# Designing a nanobody against a fibronectin type-III domain

The target is a fibronectin type-III domain-containing protein from Verrucomicrobiota.

Target sequence: MLDLSISGDQVYVNWGWQGYSAFLDQCELQVDRADSKGFVMLAIDTTPGYTDTQPFPSAPAKWTYQAIYRVADNRVGQWSNAVSIAVGV

Starting nanobody, numbered sequentially along the chain: EVQLVESGGGLVQAGGSLRLSCAASGFDLSKGLTTWYRQAPGKEREWVAAIFPDGSTEYADSVKGRFTISRDNSKNTVYLQMNSLKPEDTAVYYCNVVERLGPRSRNQYWGQGTQVTVSS

Predicted complex (target, then binder):
Amino acid sequence: MLDLSISGDQVYVNWGWQGYSAFLDQCELQVDRADSKGFVMLAIDTTPGYTDTQPFPSAPAKWTYQAIYRVADNRVGQWSNAVSIAVGV
Amino acid sequence: EVQLVESGGGLVQAGGSLRLSCAASGFDLSKGLTTWYRQAPGKEREWVAAIFPDGSTEYADSVKGRFTISRDNSKNTVYLQMNSLKPEDTAVYYCNVVERLGPRSRNQYWGQGTQVTVSS
């Protein structure tokens, strides 16, 4: 499960291993910034937590995040539920 | 002792190219996840690209199509070829390696960073 917050005018993506760190290698994070690109790669992360460094837009927008775990070099399991946060003005 | 040494940074005009190197000693890069991060002054560190043990690669959207990560196992070195550079690529670039030792054990290593400055 992803938990989102605003930290220093940036979105902080709080993710965790959910007790499965012994079996998992990375967390792939993706973001849809409501710019008609859909979900794009944000990071392949190995330590819980990641700050999205993209500046907020001048108009209000909804940014949506999702995650999937990886083992070795491959995605495993299912995508997380997508979670959104309001950004901008 | 594991050491990562970045090199290849410098000053370049927009549209130009640079190749960064991350040379490792004390660790076989083909057995870990190697990642390039970058950090501009006053900003959080940004994930740029990664190369997995099997050689597969992933890129941040902002660099996809312009940057290429690769590994030369004979030199135990990972490269970041940066083409079509933009002023917004200006940052200190860091090499990071993560190895998994066991179920609850991971080691993480960082290089000292190499400065890339892109002028308009």

All structures and outcomes here are model predictions, untested by experiment.

## Round 1: D28T/L101I/S105R/Q108H

Problem: How does the starting binder respond to D28T in CDR1 with L101I/S105R/Q108H in CDR3?

Solution: It is predicted to bind more tightly, and all four changes carry forward. Binder positions 28, 101 and 105 make no steady target contact before or after, and His108, like Gln108, only grazes target Thr46 and Thr47. The contacts do not explain the gain.

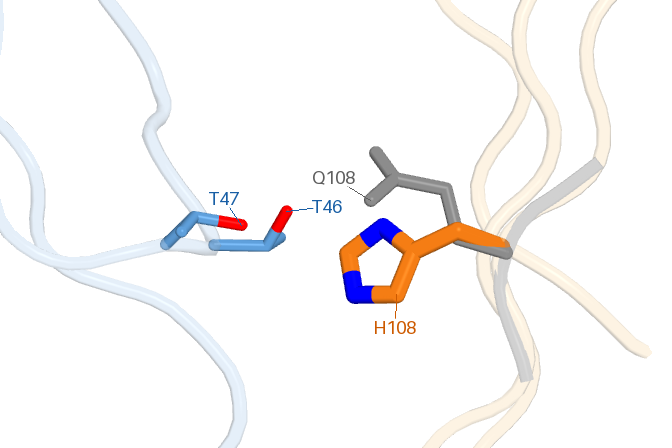
Q108H beside target Thr46 and Thr47, with the old side chain gray, the new one orange and target residues blue. Here and below, any dashes link polar atoms that lie close in one sampled model; the description keeps to bonds found in a majority of the models.

## Round 2: F52K/R106N

Problem: What follows from F52K in CDR2 and R106N in CDR3?

Solution: Computed binding goes down sharply, and both are dropped. Binder Phe52 packs against target Ile44, Arg70 and Asp73, while binder Arg106 rests on target Trp17 and hydrogen-bonds to the backbone of Ser21 and Leu24. The variant has no reliable placement. Lysine lacks the ring and asparagine the reach, so either could be responsible.

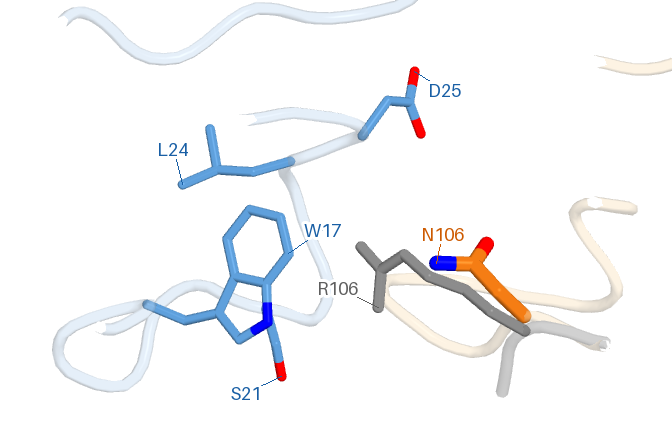
R106N overlaid on the earlier pose, with target Trp17, Ser21, Leu24 and Asp25.

## Round 3: E58L

Problem: Can leucine replace the binder's glutamate in CDR2?

Solution: E58L is expected to hurt badly and is rejected. Binder Glu58 lies against target Met41 and Ile44 and forms a salt bridge with Arg70. Leucine could offer packing but no charge, which may be why no convincing complex emerges.

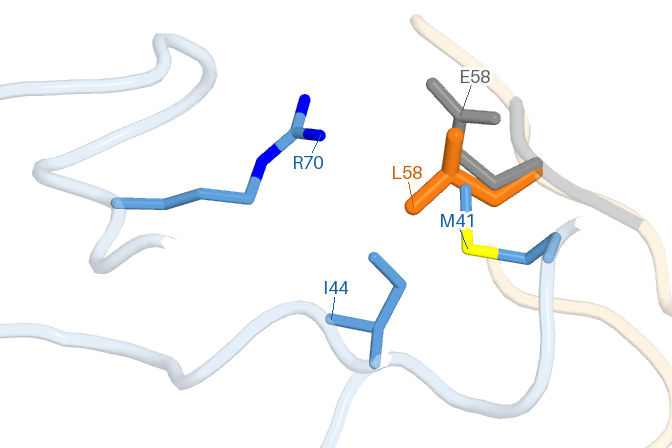
E58L superimposed on the earlier pose, with target Met41, Ile44 and Arg70.

## Round 4: D54G

Problem: What happens when binder Asp54 in CDR2 loses its side chain?

Solution: The design ranks far higher, and D54G is kept. Binder Asp54 holds its negative charge close to target Asp73. Glycine preserves the backbone hydrogen bond to that residue and probably relieves the repulsion. Binder Gly55 adds its own backbone bond to Asp73, while binder Leu33 gains packing on target Ile44, and binder Phe52 on target Gln26.

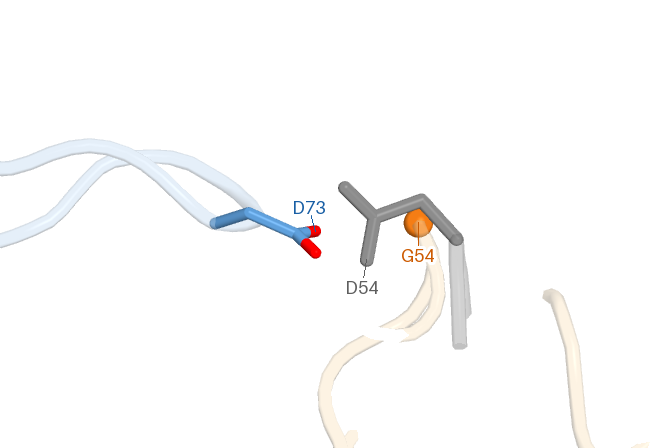
D54G next to target Asp73.

## Round 5: F52Y/S56A

Problem: How does CDR2 take gaining a hydroxyl at 52 and losing one at 56?

Solution: The pair is predicted to impair binding severely and is discarded. No dependable pose is found. Tyrosine may crowd the target surface around binder Phe52, and alanine cannot reproduce the side-chain hydrogen bond from binder Ser56 to target Asp73. Their effects cannot be separated here.

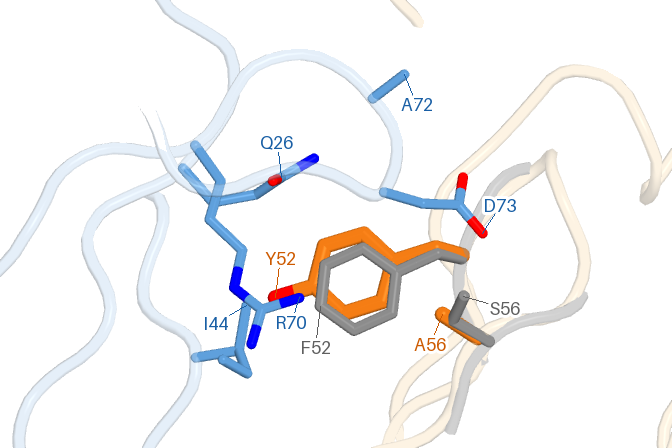
F52Y/S56A laid over the earlier pose, with target Gln26, Ile44, Arg70, Ala72 and Asp73.

## Round 6: E58F

Problem: Does an aromatic ring suit binder position 58?

Solution: E58F ranks far lower, so glutamate stays. As with leucine, the binder cannot be placed with confidence. Hydrophobic surface near target Met41 and Ile44 apparently cannot make up for the salt bridge to Arg70.

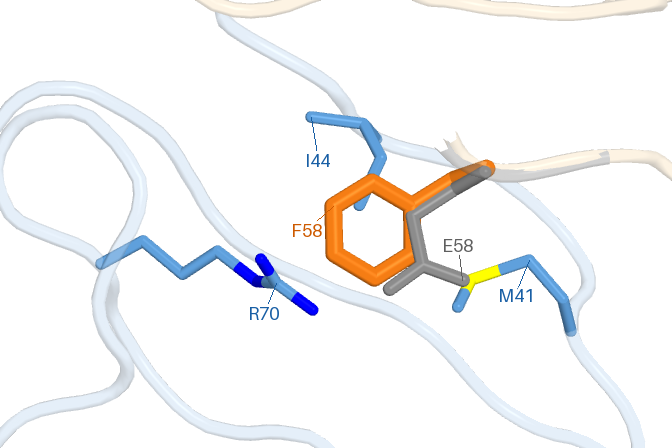
E58F overlaid on the earlier pose, with target Met41, Ile44 and Arg70.

## Round 7: S56G

Problem: What does glycine do at binder position 56 in CDR2?

Solution: The variant is predicted to bind more weakly and is set aside. The backbone hydrogen bond to target Asp73 survives, but serine's side-chain bond and packing vanish, suggesting that they matter. Binder Pro103 also loses its backbone bond to target Ala22.

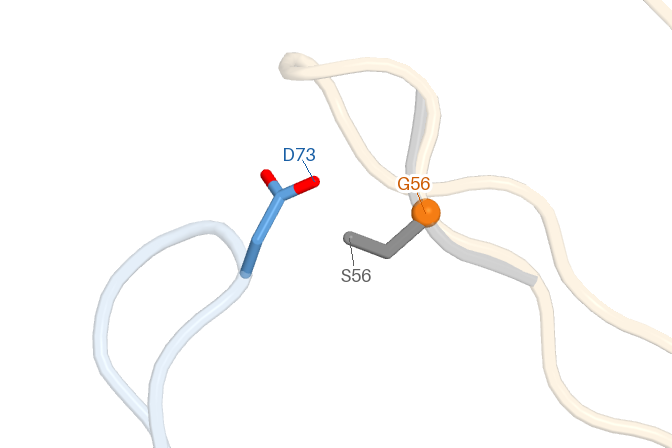
S56G beside target Asp73.

## Round 8: G32K/L33F

Problem: How do larger side chains at these CDR1 positions fare?

Solution: Computed binding goes up, and both changes join the best design so far. Binder Leu33 packs only on target Ile44, whereas Phe33 also reaches Gln26 and Thr46. Binder position 32 has no steady contact either way, so the ring is the likelier contributor, though it is not isolated.

Elsewhere, binder Pro53 settles against target Ala72. Binder Arg100 and Pro103 lose hydrogen bonds to the target's Ala22 backbone, while Arg100 and Arg104 gain bonds to its Ser21 and Gly19 backbone, respectively.

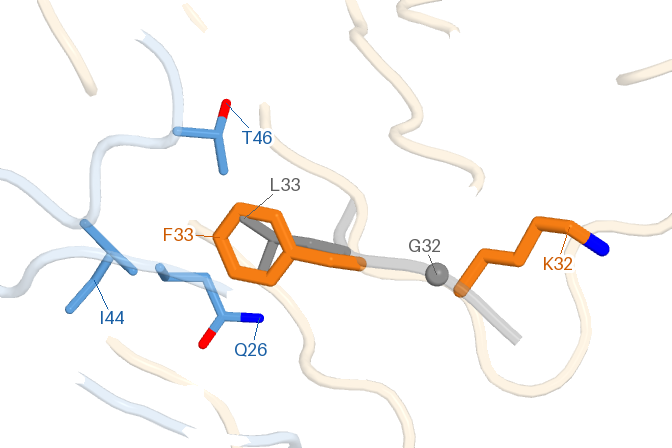
G32K/L33F with target Gln26, Ile44 and Thr46.

## Round 9: F33V

Problem: What if binder position 33 becomes valine?

Solution: F33V is predicted to impair binding greatly, so phenylalanine remains. Valine merely brushes target Gln26 and misses Ile44 and Thr46. Binder Phe52 and Arg104 also lose packing on target Gln26 and Ala22, respectively, though binder Arg100 regains its bond to Ala22. This patch seems to need a side chain large enough to span it.

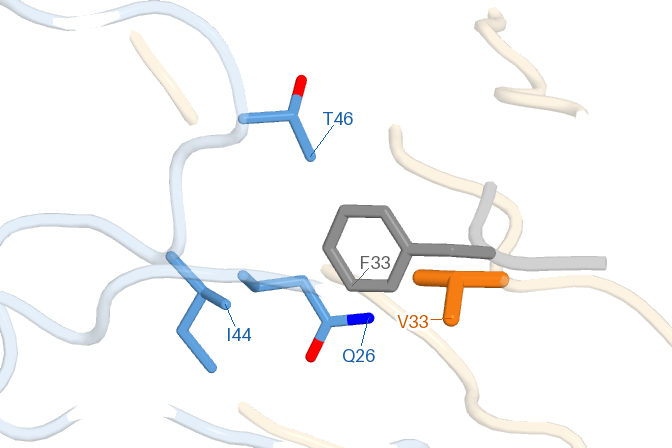
F33V facing target Gln26, Ile44 and Thr46.

## Round 10: S56T

Problem: Does an extra methyl group matter at binder position 56?

Solution: Computed binding is essentially unchanged, and serine stays. Threonine keeps the same packing and the backbone and side-chain hydrogen bonds with target Asp73. Taken with S56G, this points to the hydroxyl as the useful feature.

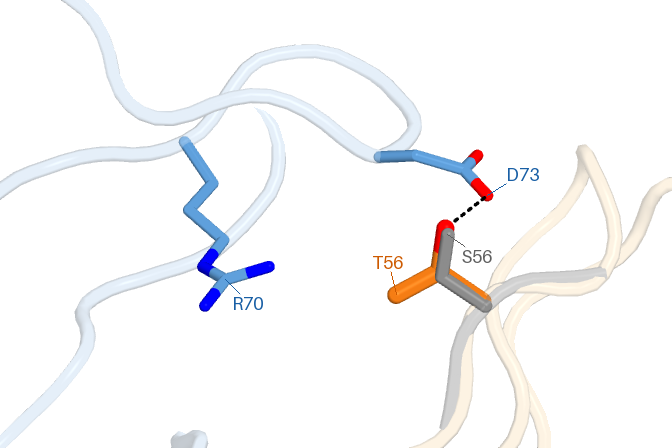
S56T near target Arg70 and Asp73.

## Round 11: F52H/P53Q/S56Y/R100Y

Problem: What comes of F52H/P53Q/S56Y in CDR2 with R100Y in CDR3?

Solution: The set ranks much lower and is abandoned. Its binding geometry is uncertain. The changes disturb the binder's CDR2 contacts around target Ala72 and Asp73 and remove binder Arg100, which forms a salt bridge with target Asp25 and bonds to the backbone of Ser21 and Leu24. No single change can be blamed.

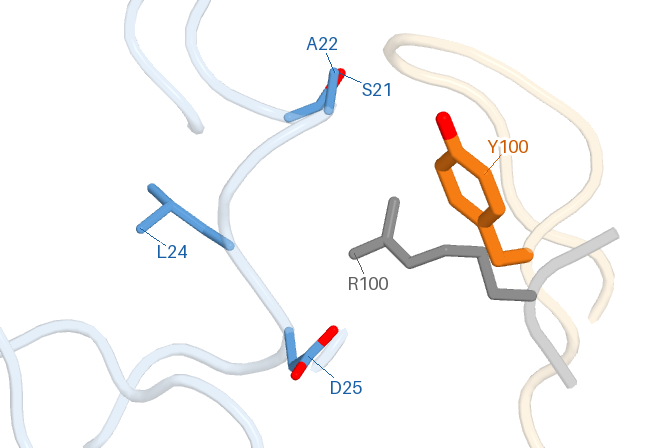
R100Y superimposed on the earlier pose, with target Ser21, Ala22, Leu24 and Asp25.

## Round 12: F52Q/E58Q/R100Y/P103T

Problem: How does the binder fare with F52Q/E58Q in CDR2 and R100Y/P103T in CDR3?

Solution: These changes are expected to hurt greatly, and none is kept. No trustworthy pose results. Binder Pro103 only skims target Ser21 and Ala22, so likelier causes are the loss of the Phe52 ring and of the charges that pair with target Arg70 and Asp25.

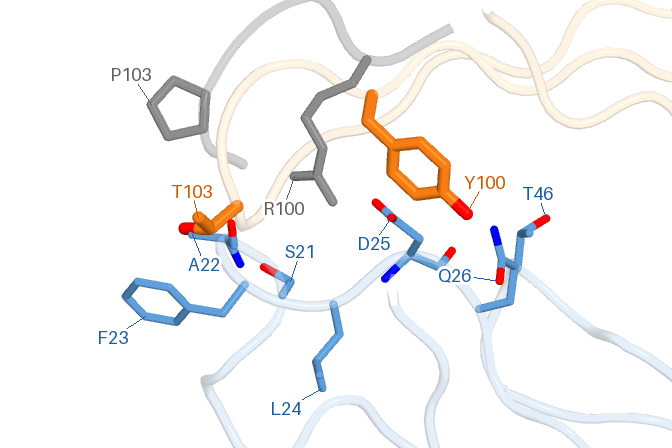
R100Y/P103T laid over the earlier pose, with target Ser21 through Gln26 and Thr46.

## Round 13: G54S/E58D/G102S/H108Q

Problem: What is the effect of G54S/E58D in CDR2 with G102S/H108Q in CDR3?

Solution: Computed binding falls steeply, and all four are rejected. Binder Asp58 retains the packing and the salt bridge to target Arg70, Ser54 and Gln108 hydrogen-bond to target Asp73 and Thr47, respectively, and position 102 still has no steady contact.

However, the backbone bonds from binder positions 54 and 55 to target Asp73 disappear, as does packing of binder Phe52 on target Gln26 and binder Pro53 on target Ala72. A shifted CDR2 may outweigh the contacts gained elsewhere, but the cause is unresolved.

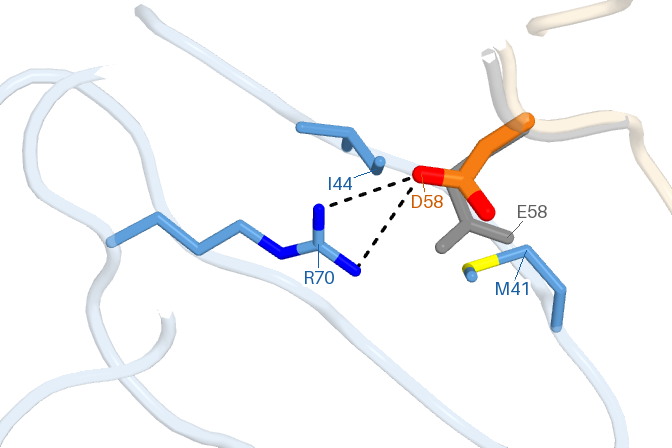
E58D with target Met41, Ile44 and Arg70.

## Round 14: Y59W/R104N

Problem: What do Y59W in CDR2 and R104N in CDR3 do together?

Solution: The design ranks about level, and neither change carries forward. Either ring at binder position 59 scarcely meets target Met41. Binder Asn104 trades arginine's contacts with target Gly19, Ser21 and Ala22 for a hydrogen bond to the Ala22 backbone. Binder Arg106 gains a bond to target Ser21, perhaps compensating.

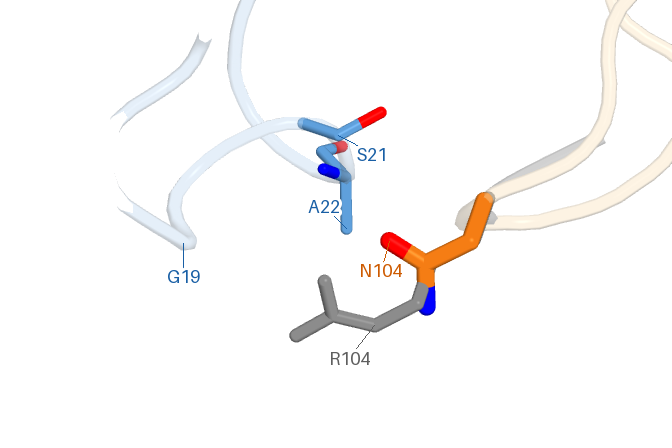
R104N beside target Gly19, Ser21 and Ala22.

## Round 15: F33Y/G54L/G55P/R100G

Problem: How does the binder handle F33Y in CDR1, G54L/G55P in CDR2 and R100G in CDR3?

Solution: It is predicted to bind far more weakly, and the set is dropped. The complex cannot be modelled reliably. Replacing both glycines could distort the loop that bonds to target Asp73, and R100G removes the partner of target Asp25. The effect of tyrosine on the Gln26, Ile44 and Thr46 patch remains unknown.

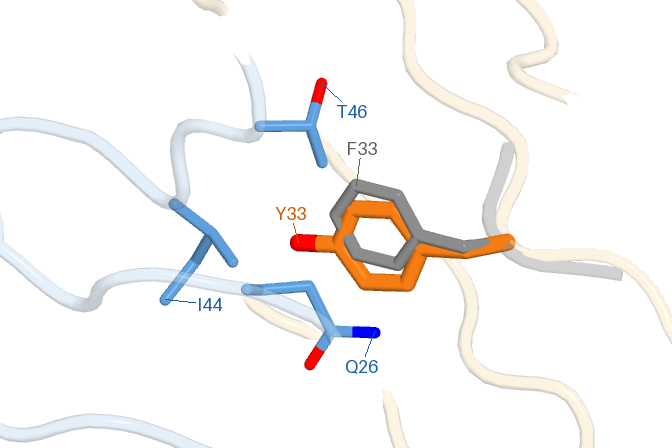
F33Y overlaid on the earlier pose, with target Gln26, Ile44 and Thr46.

## Round 16: P53D/R100S

Problem: What results from P53D in CDR2 and R100S in CDR3?

Solution: The pair is expected to hurt and is not retained. Binder Asp53 still packs on target Ala72 but brings negative charge near Asp25. Binder Ser100 loses arginine's salt bridge to Asp25 and all steady contact. Both plausibly contribute.

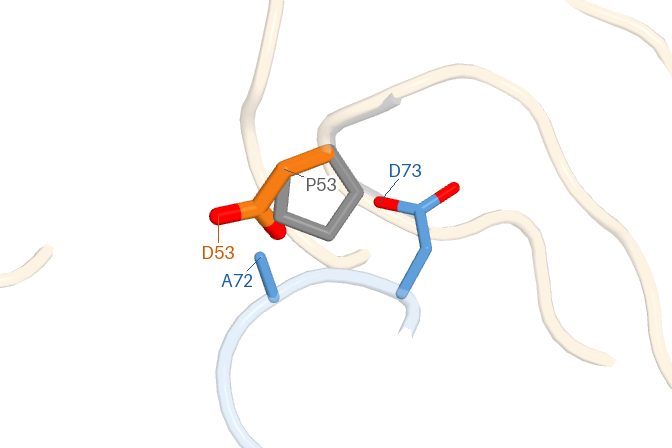
P53D near target Ala72 and Asp73.

## What this target wants

The best design overall comes from round 8 and carries D28T/G32K/L33F/D54G/L101I/S105R/Q108H. It is predicted to bind far more tightly than the start, with a confidently modelled interface.

Final nanobody: EVQLVESGGGLVQAGGSLRLSCAASGFTLSKKFTTWYRQAPGKEREWVAAIFPGGSTEYADSVKGRFTISRDNSKNTVYLQMNSLKPEDTAVYYCNVVERIGPRRRNHYWGQGTQVTVSS

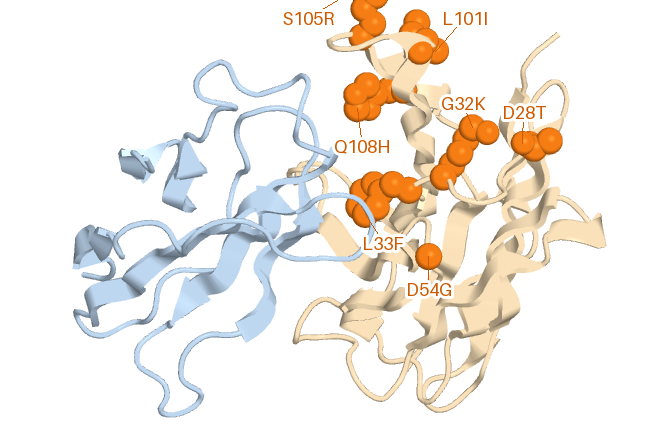
The final complex, with the target pale blue, the binder pale orange and side chains that differ from the start as orange spheres.

The predictions favor large hydrophobic side chains around target Ile44, supplied by binder Phe33, Phe52 and framework Trp47. Position 52 is only altered alongside other changes, and Trp47 is never varied. Also untested are binder Glu44 against target Thr51, Val98 against target Thr46, and Asp61 paired with target Lys37.

At target Asp73, the predictions favor binder glycines at 54 and 55 for backbone hydrogen bonds, with serine or threonine at 56. They also favor binder Glu58 opposite target Arg70 and, on evidence from combined changes only, Arg100 opposite target Asp25 and Arg106 along the target's Ser21 to Leu24 loop.

They disfavor a small side chain at binder position 33, a hydrophobic one at 58, losing the hydroxyl at 56, and negative charge close to target Asp73 or, less certainly, Asp25.